The target is a 3-hydroxyacyl-ACP dehydratase from Mucilaginibacter.

Target sequence: MLKNSLFAITTIARQEMVIEAVVTINADDEIFEGHFPGHPVLPGACMLQIIKEVLQEALGEQLILKKASSIKFLMQVDPTIINSLKININYKKIDASVEIIAAIMAGESACLKLKAIFVKLT

Starting nanobody, numbered sequentially along the chain: QVQLVESGGGLVQVGGSLRLSCVVSGSNFLLANAGWYRQAPGKRREMVADIDFDDDITYAGSVKGRFTISRDNAKKTSYLQMNNVKPEDTGVYYCRLSNFVEYWGQGTQVTVSS

In silico complex, binder last:
Amino acid sequence: MLKNSLFAITTIARQEMVIEAVVTINADDEIFEGHFPGHPVLPGACMLQIIKEVLQEALGEQLILKKASSIKFLMQVDPTIINSLKININYKKIDASVEIIAAIMAGESACLKLKAIFVKLT
Amino acid sequence: QVQLVESGGGLVQVGGSLRLSCVVSGSNFLLANAGWYRQAPGKRREMVADIDFDDDITYAGSVKGRFTISRDNAKKTSYLQMNNVKPEDTGVYYCRLSNFVEYWGQGTQVTVSS
Repeated sequence: MLKNSLFAITTIARQEMVIEAVVTINADDEIFEGHFPGHPVLPGACMLQIIKEVLQEALGEQLILKKASSIKFLMQVDPTIINSLKININYKKIDASVEIIAAIMAGESACLKLKAIFVKLT
Repeated sequence: QVQLVESGGGLVQVGGSLRLSCVVSGSNFLLANAGWYRQAPGKRREMVADIDFDDDITYAGSVKGRFTISRDNAKKTSYLQMNNVKPEDTGVYYCRLSNFVEYWGQGTQVTVSS
């Protein structure tokens, strides 16, 4: 669980099959001491986890990643320069599966684009 | 509710240029594939250009080198720049937006005259 440690959700909205969230990154998080000393970079694995936790919050579901059919890391995020990110998710629910198309944005620049399938844990 | 509104169609002379615009409302434009299709009289609707959510672009062979698709995510707008138009480019041009659901505009007429 990275929410309320590495990042906080400052806004979250869901309408139909669209989720839009804004998150703030805690630049003082211990992860940045090791990744990397003197040059903090938000790890790609953390970006994926942010998407998962935003999705879980918006849907009120516990989810596990089943498959990531496309992952594109497009821009590094230095949290001391870019500490606010926009999370955009389109989703489709089919039974216990949740299929998503998502992007993480810094301003108008994409940091990550993802196509993935999650499944409900209950 | 998703709406797609095309504009910029009309009459253009052979060898001329025209720019089509498609403004999208009520959808997450950023995450969608955007495209332009056309239908000439008596023909099936055919793909002209597509730009997917990954920004990969595909053109029909007949328009490659003459037409350019682009989009502006901030304005939620897709563009088709049509250069060096030919009579066979005449038809109704439709913008398309798709992700899990497919949306179409009502179409705009392009007529190429000599």

All structures and outcomes described here are computational predictions, and none comes from an experiment.

## Round 1: position 99

What does N99->G in the binder's CDR3 do? It is predicted to be neutral, and the starting design remains the parent. N99 only brushes target N90 and I101, and glycine makes no lasting contact, so the side chain probably contributes little.

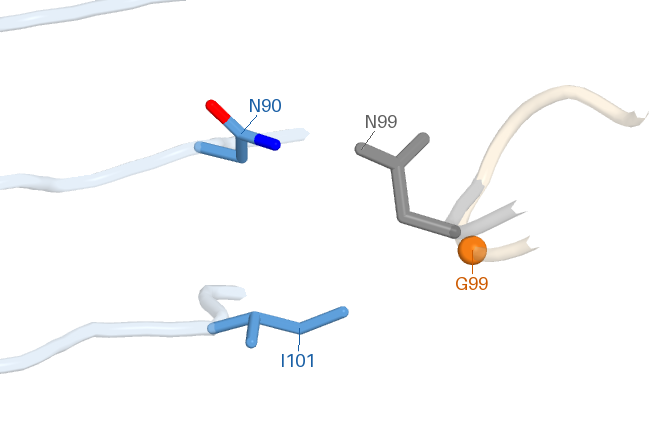
N99->G near target N90 and I101, with the old side chain in gray, the new one in orange and target residues in blue. The close-ups each come from a single predicted structure, whose polar contacts are dashed; the text follows the consensus of the predictions, so the two can differ.

## Round 2: positions 30, 31, 53 and 55

What happens with L30->A and L31->V in CDR1, plus F53->Y and D55->N in CDR2? Computed binding goes down sharply, and the parent stays. In the parent, L30 rests on target N88 and M105, and L31 covers target N88 to N90 and I101 to A103. Binder F53 lies against target I101, K113 and K115, while D55 forms a salt bridge with K113. The variant cannot be placed reliably, and no single substitution can be blamed.

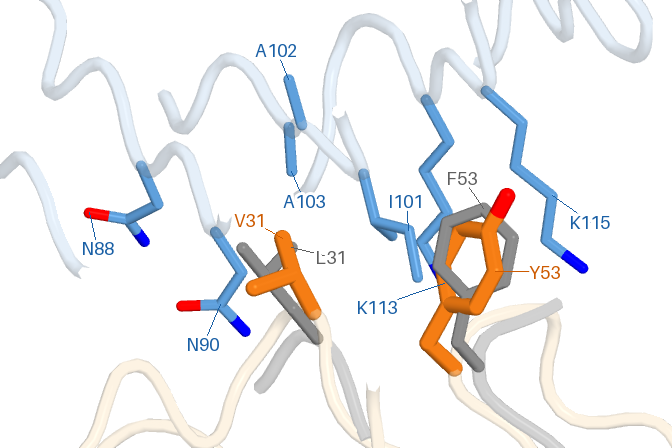
L31->V and F53->Y with target N88, N90, I101, K113 and K115.

## Round 3: position 100

How does F100->I in CDR3 fare? It underperforms by a wide margin in silico and is dropped. The parent's phenylalanine spans two target strands, touching N90 to K92 and E99 to I101. With isoleucine, the binding mode becomes uncertain. Both residues are hydrophobic, so this patch may need the breadth of a flat ring.

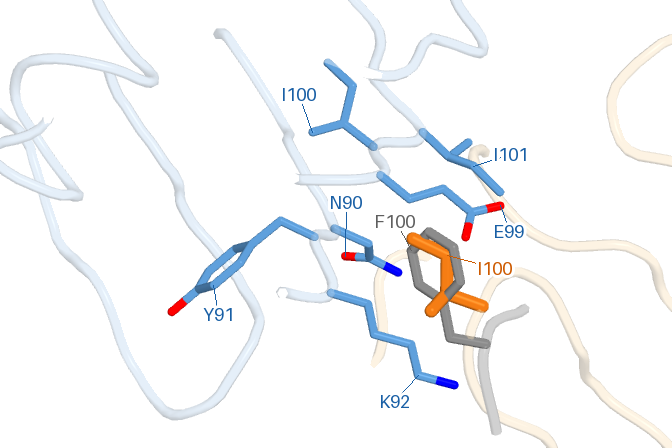
F100->I with target N90 to K92 and E99 to I101.

## Round 4: position 31

What is the effect of L31->Q in CDR1? It is predicted to be deleterious, so leucine stays. Glutamine hydrogen-bonds to the backbone of target N88 and I101 and still touches A102, but gives up I89, N90 and A103. Elsewhere, binder L30 leaves target N88, while binder D54 gains hydrogen bonds to target S70 and K72. Burying an amide means stripping away its water, and the new bonds apparently do not repay that cost.

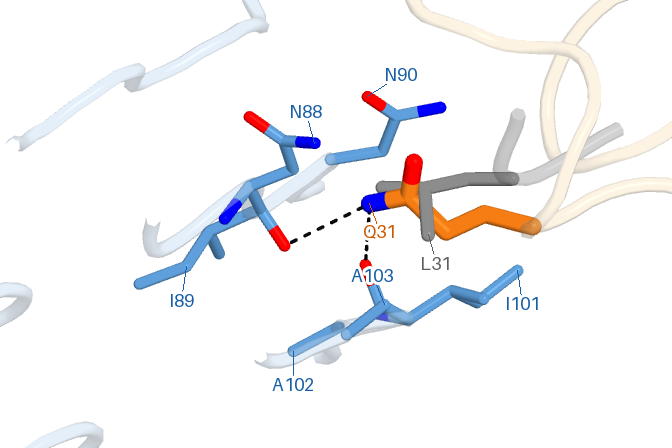
L31->Q with target N88 to N90 and I101 to A103.

## Round 5: position 55

And D55->P in CDR2? Computed binding goes down, and the parent is kept. Proline cannot replace the salt bridge from aspartate to target K113, and it also restricts the loop's backbone. Either could matter, since no dependable model of the complex emerges to separate them.

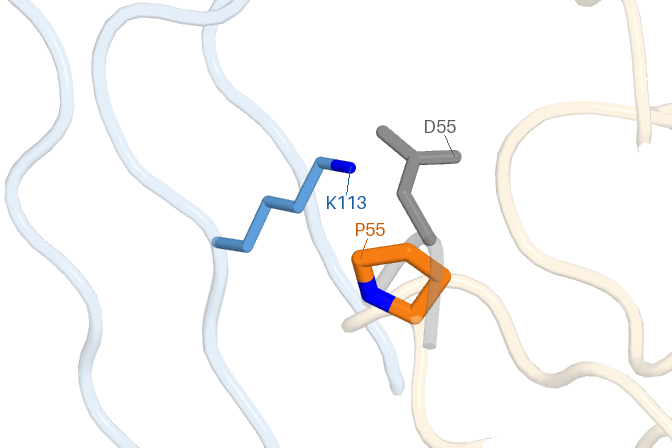
D55->P beside target K113.

## Round 6: positions 31, 53, 54 and 99

What comes of combining L31->N, F53->V, D54->G and N99->G across the three CDRs? The set is predicted to be strongly deleterious and is discarded. It makes binder position 31 polar, removes the ring lying on target I101, K113 and K115, and takes away the salt bridge from binder D54 to target K72. The variant has no trustworthy placement. N99->G was neutral alone, which points toward the other three without singling one out.

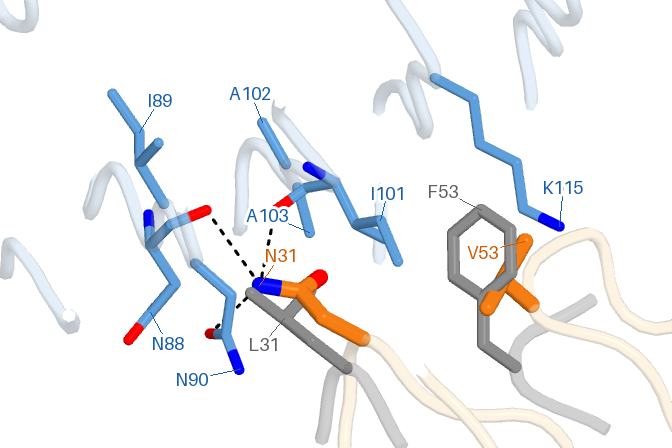
L31->N and F53->V with target N88, N90, I101, A103 and K115.

## Round 7: positions 30, 31, 53 and 99

How do L30->S, L31->Y, F53->Y and N99->S perform together? They underperform heavily in silico, leaving the parent unchanged. Serine offers less nonpolar surface to target N88 and M105, while the tyrosines bring bulk and hydroxyl groups to either side of target I101. Crowding or poorly satisfied polar groups could be responsible, but the modelled complex is too uncertain to say.

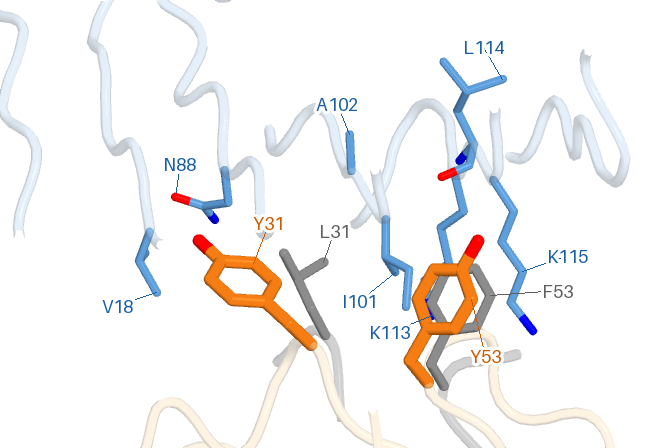
L31->Y and F53->Y with target V18, N88, I101, K113 and K115.

## Round 8: positions 30, 52, 54 and 99

What about L30->F, D52->T, D54->E and N99->G? Computed binding goes up, and all four pass into the new parent. Binder D54 paired with target K72. The longer glutamate still touches K72, but forms its salt bridge with K115 and hydrogen-bonds to S70.

Binder F30 does not hold the leucine's contacts with target N88 and M105, position 52 makes no consistent contact before or after, and G99 only grazes target I101. The glutamate's reach is a plausible reason for the gain, though this round does not isolate it.

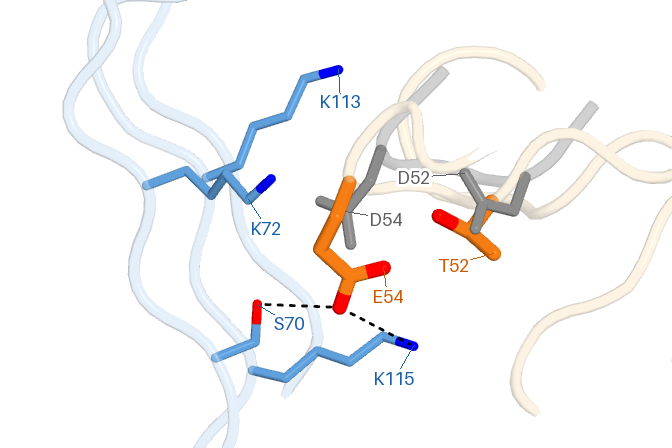
D54->E and D52->T with target S70, K72, K113 and K115.

## Round 9: position 28

What follows from N28->S in CDR1? It is predicted to be beneficial and is carried forward. Binder N28 hydrogen-bonded to target N90 in the starting design but only skims it in this parent, and serine just skims target V18. The new interactions lie elsewhere: binder S27 hydrogen-bonds to target E20, and framework N73 to the backbone of target E108. The smaller residue may let the binder settle into a better position.

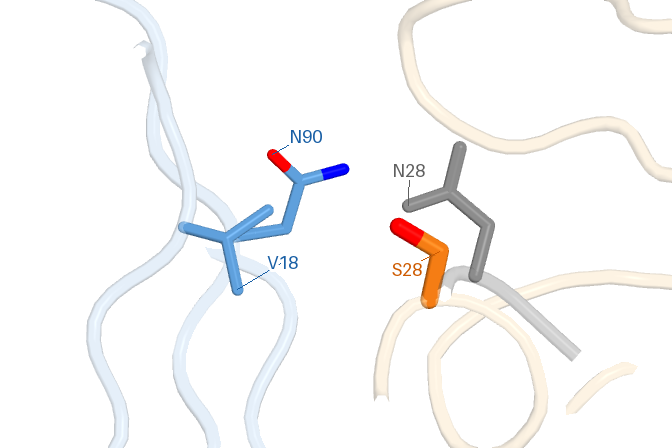
N28->S near target V18 and N90.

## Round 10: positions 27, 28, 31 and 55

Where do S27->T, S28->Y, L31->R and D55->A lead? Computed binding drops steeply, and the parent stands. The set alters the serine bonded to target E20, enlarges its neighbor, puts a charge against target I101 and A103, and removes the salt bridge to target K113. Any of these might contribute, and the variant yields no credible complex to inspect.

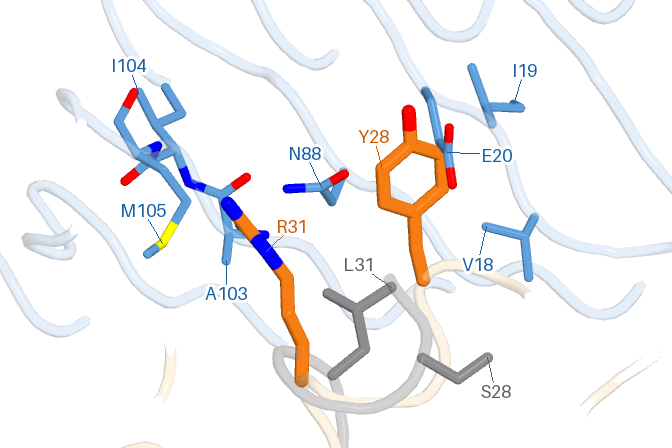
L31->R and S28->Y, laid onto the parent's pose, with target V18, E20, N88, A103 and M105.

## Round 11: position 53

How does the design respond to F53->H in CDR2? The substitution is predicted to be highly deleterious and is not kept. Binder F53 lies against target I101 and K113 to K115, and makes a backbone-mediated hydrogen bond with K113. The histidine variant has no well-defined placement. Lysines have long hydrocarbon stems, and these, together with I101, probably suit a nonpolar ring better than a smaller, polar one.

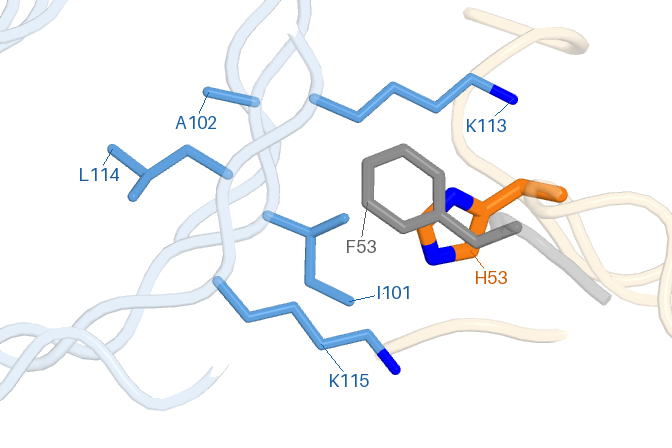
F53->H with target I101, A102 and K113 to K115.

## Round 12: position 100

What does F100->Q in CDR3 bring? A large fall in computed binding, so phenylalanine remains. The parent's ring covers target N90 to K92 and E99 to I101, whereas the glutamine variant cannot be positioned with any certainty. Several of those target residues are polar, yet glutamine does not stand in for the ring, just as isoleucine did not. Broad, flat contact seems to be what counts.

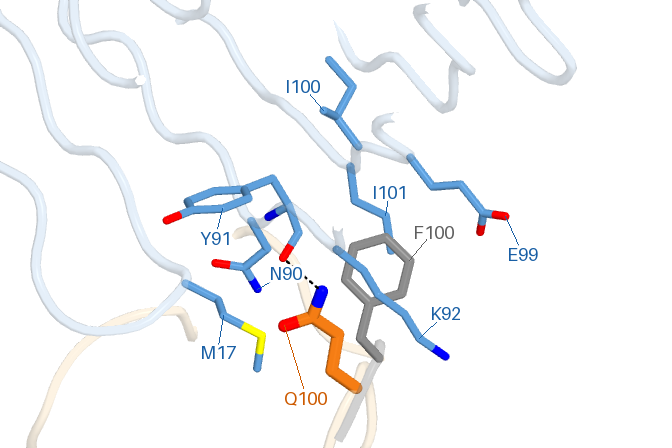
F100->Q with target M17, N90 to K92 and E99 to I101.

## Round 13: positions 27, 30, 31 and 100

What is the result of S27->K, F30->L, L31->F and F100->Y? The variant greatly underperforms its parent in silico and is set aside. Some new contacts look attractive. Binder K27 replaces the hydrogen bond to target E20 with a salt bridge, and Y100 keeps most of the ring's contacts while hydrogen-bonding to the backbone of target E99 and I100.

However, binder F31 reaches target V18 and loses A102 and A103, and position 30 trades target M105, which F30 touches in this parent, for N88. Binder F53 also leaves target L114, and N73 loses its bond to target E108. Extra bulk at position 31 may displace the binder, but the contacts do not establish a cause.

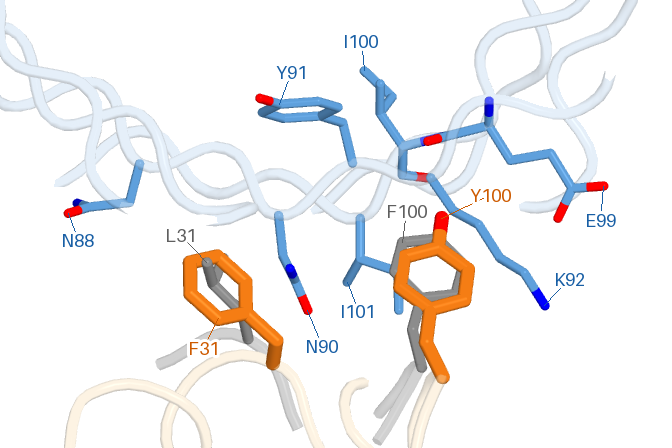
F100->Y and L31->F with target N88, N90, Y91, K92, E99 and I101.

## Round 14: positions 28, 30, 54 and 99

What happens when F30->M joins the reversions S28->N, E54->D and G99->N? Computed binding goes down a long way, and none is retained. Binder M30 keeps contact with target M105, N99 rests on target N90, and N28 makes only glancing contacts. Binder D54 bonds to target S70 and K72 but lacks the salt bridge to K115, and binder S27 loses target E20. These losses undo interactions gained in rounds 8 and 9, which may explain the decline.

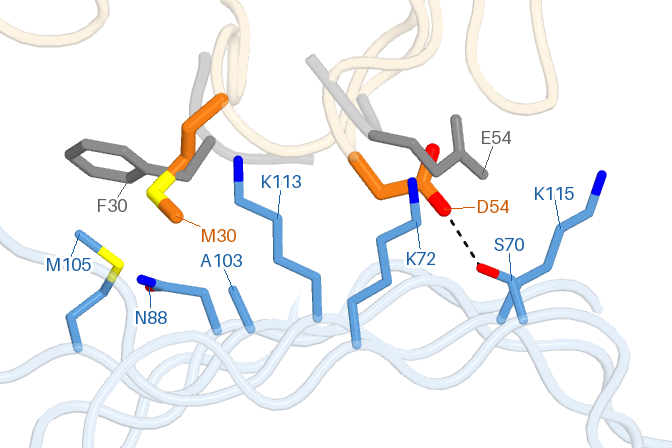
E54->D and F30->M with target S70, K72, M105, K113 and K115.

## Round 15: positions 28, 31, 100 and 101

How do S28->T and L31->K in CDR1 work with F100->Y and V101->I in CDR3? The combination is predicted to be severely deleterious, and the parent holds. Binder S28 and V101 have little or no contact with the target, whereas L31 and F100 both lie on target N90 and I101. A charge at position 31 is a reasonable suspect, but with several changes and no reliable complex, that remains a guess.

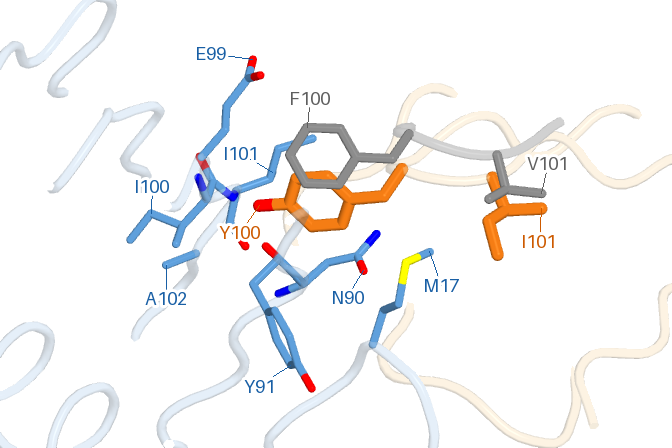
F100->Y and V101->I, laid onto the parent's pose, with target N90, Y91 and E99 to A102.

## Round 16: position 31

What does L31->V in CDR1 do on its own? It outperforms the parent in silico and is adopted. Valine keeps target N88, N90, I101 and A102 while releasing I89 and A103. Binder S27 gains a hydrogen bond to target N88, F30 now touches N88, and F100 gains a backbone-mediated hydrogen bond with target N90, although F53 leaves target L114.

A shorter nonpolar side chain may let the surrounding loops sit closer. The same substitution was part of the set that underperformed in round 2, on a different parent, so a group's result need not apply to each member.

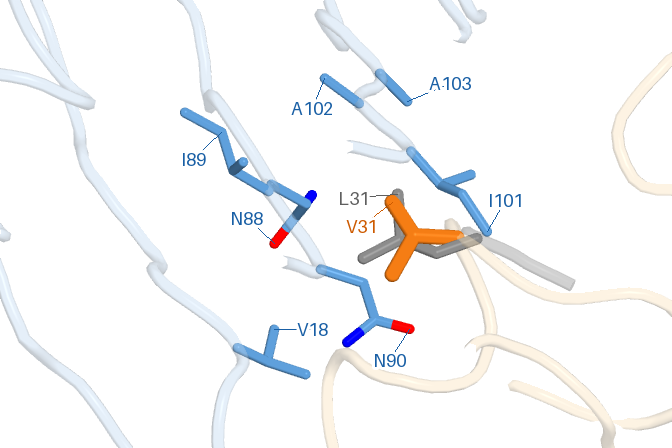
L31->V with target V18, N88 to N90 and I101 to A103.

## What the predictions favor

The best design carries N28->S, L30->F, L31->V, D52->T, D54->E and N99->G, and far outperforms the starting nanobody in silico.

Final sequence: QVQLVESGGGLVQVGGSLRLSCVVSGSSFFVANAGWYRQAPGKRREMVADITFEDDITYAGSVKGRFTISRDNAKKTSYLQMNNVKPEDTGVYYCRLSGFVEYWGQGTQVTVSS

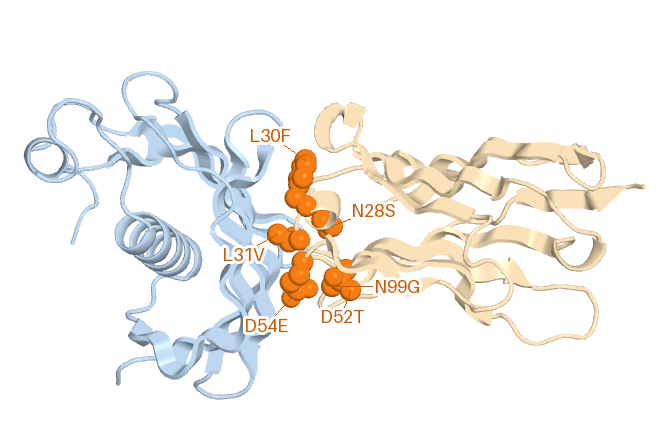
The final complex, with the target in pale blue, the binder in pale orange and side chains that differ from the start as orange spheres.

What does this target want from a binder? The predictions favor nonpolar cover for the strands around target I101, supplied by binder positions 31, 53 and 100. Phenylalanine is preferred at 53 and 100, and compact valine at 31.

Beside this core, the models favor acidic residues facing the target's lysines, with binder E54 pairing with K115 and D55 with K113. The evidence for E54 comes only from combined substitutions, as does that for F30 against target N88 and M105. Serine at binder position 28 appears to help S27 reach target E20 and framework N73 reach target E108. Positions 52 and 99 make little direct contact.

The predictions disfavor histidine at binder position 53, isoleucine or glutamine at 100, glutamine at 31 and proline at 55. Charged or aromatic residues at 31 also look risky, though they appeared only alongside other changes. Extra hydrogen bonds or salt bridges do not by themselves raise computed binding, and the favored designs add them while keeping the nonpolar core.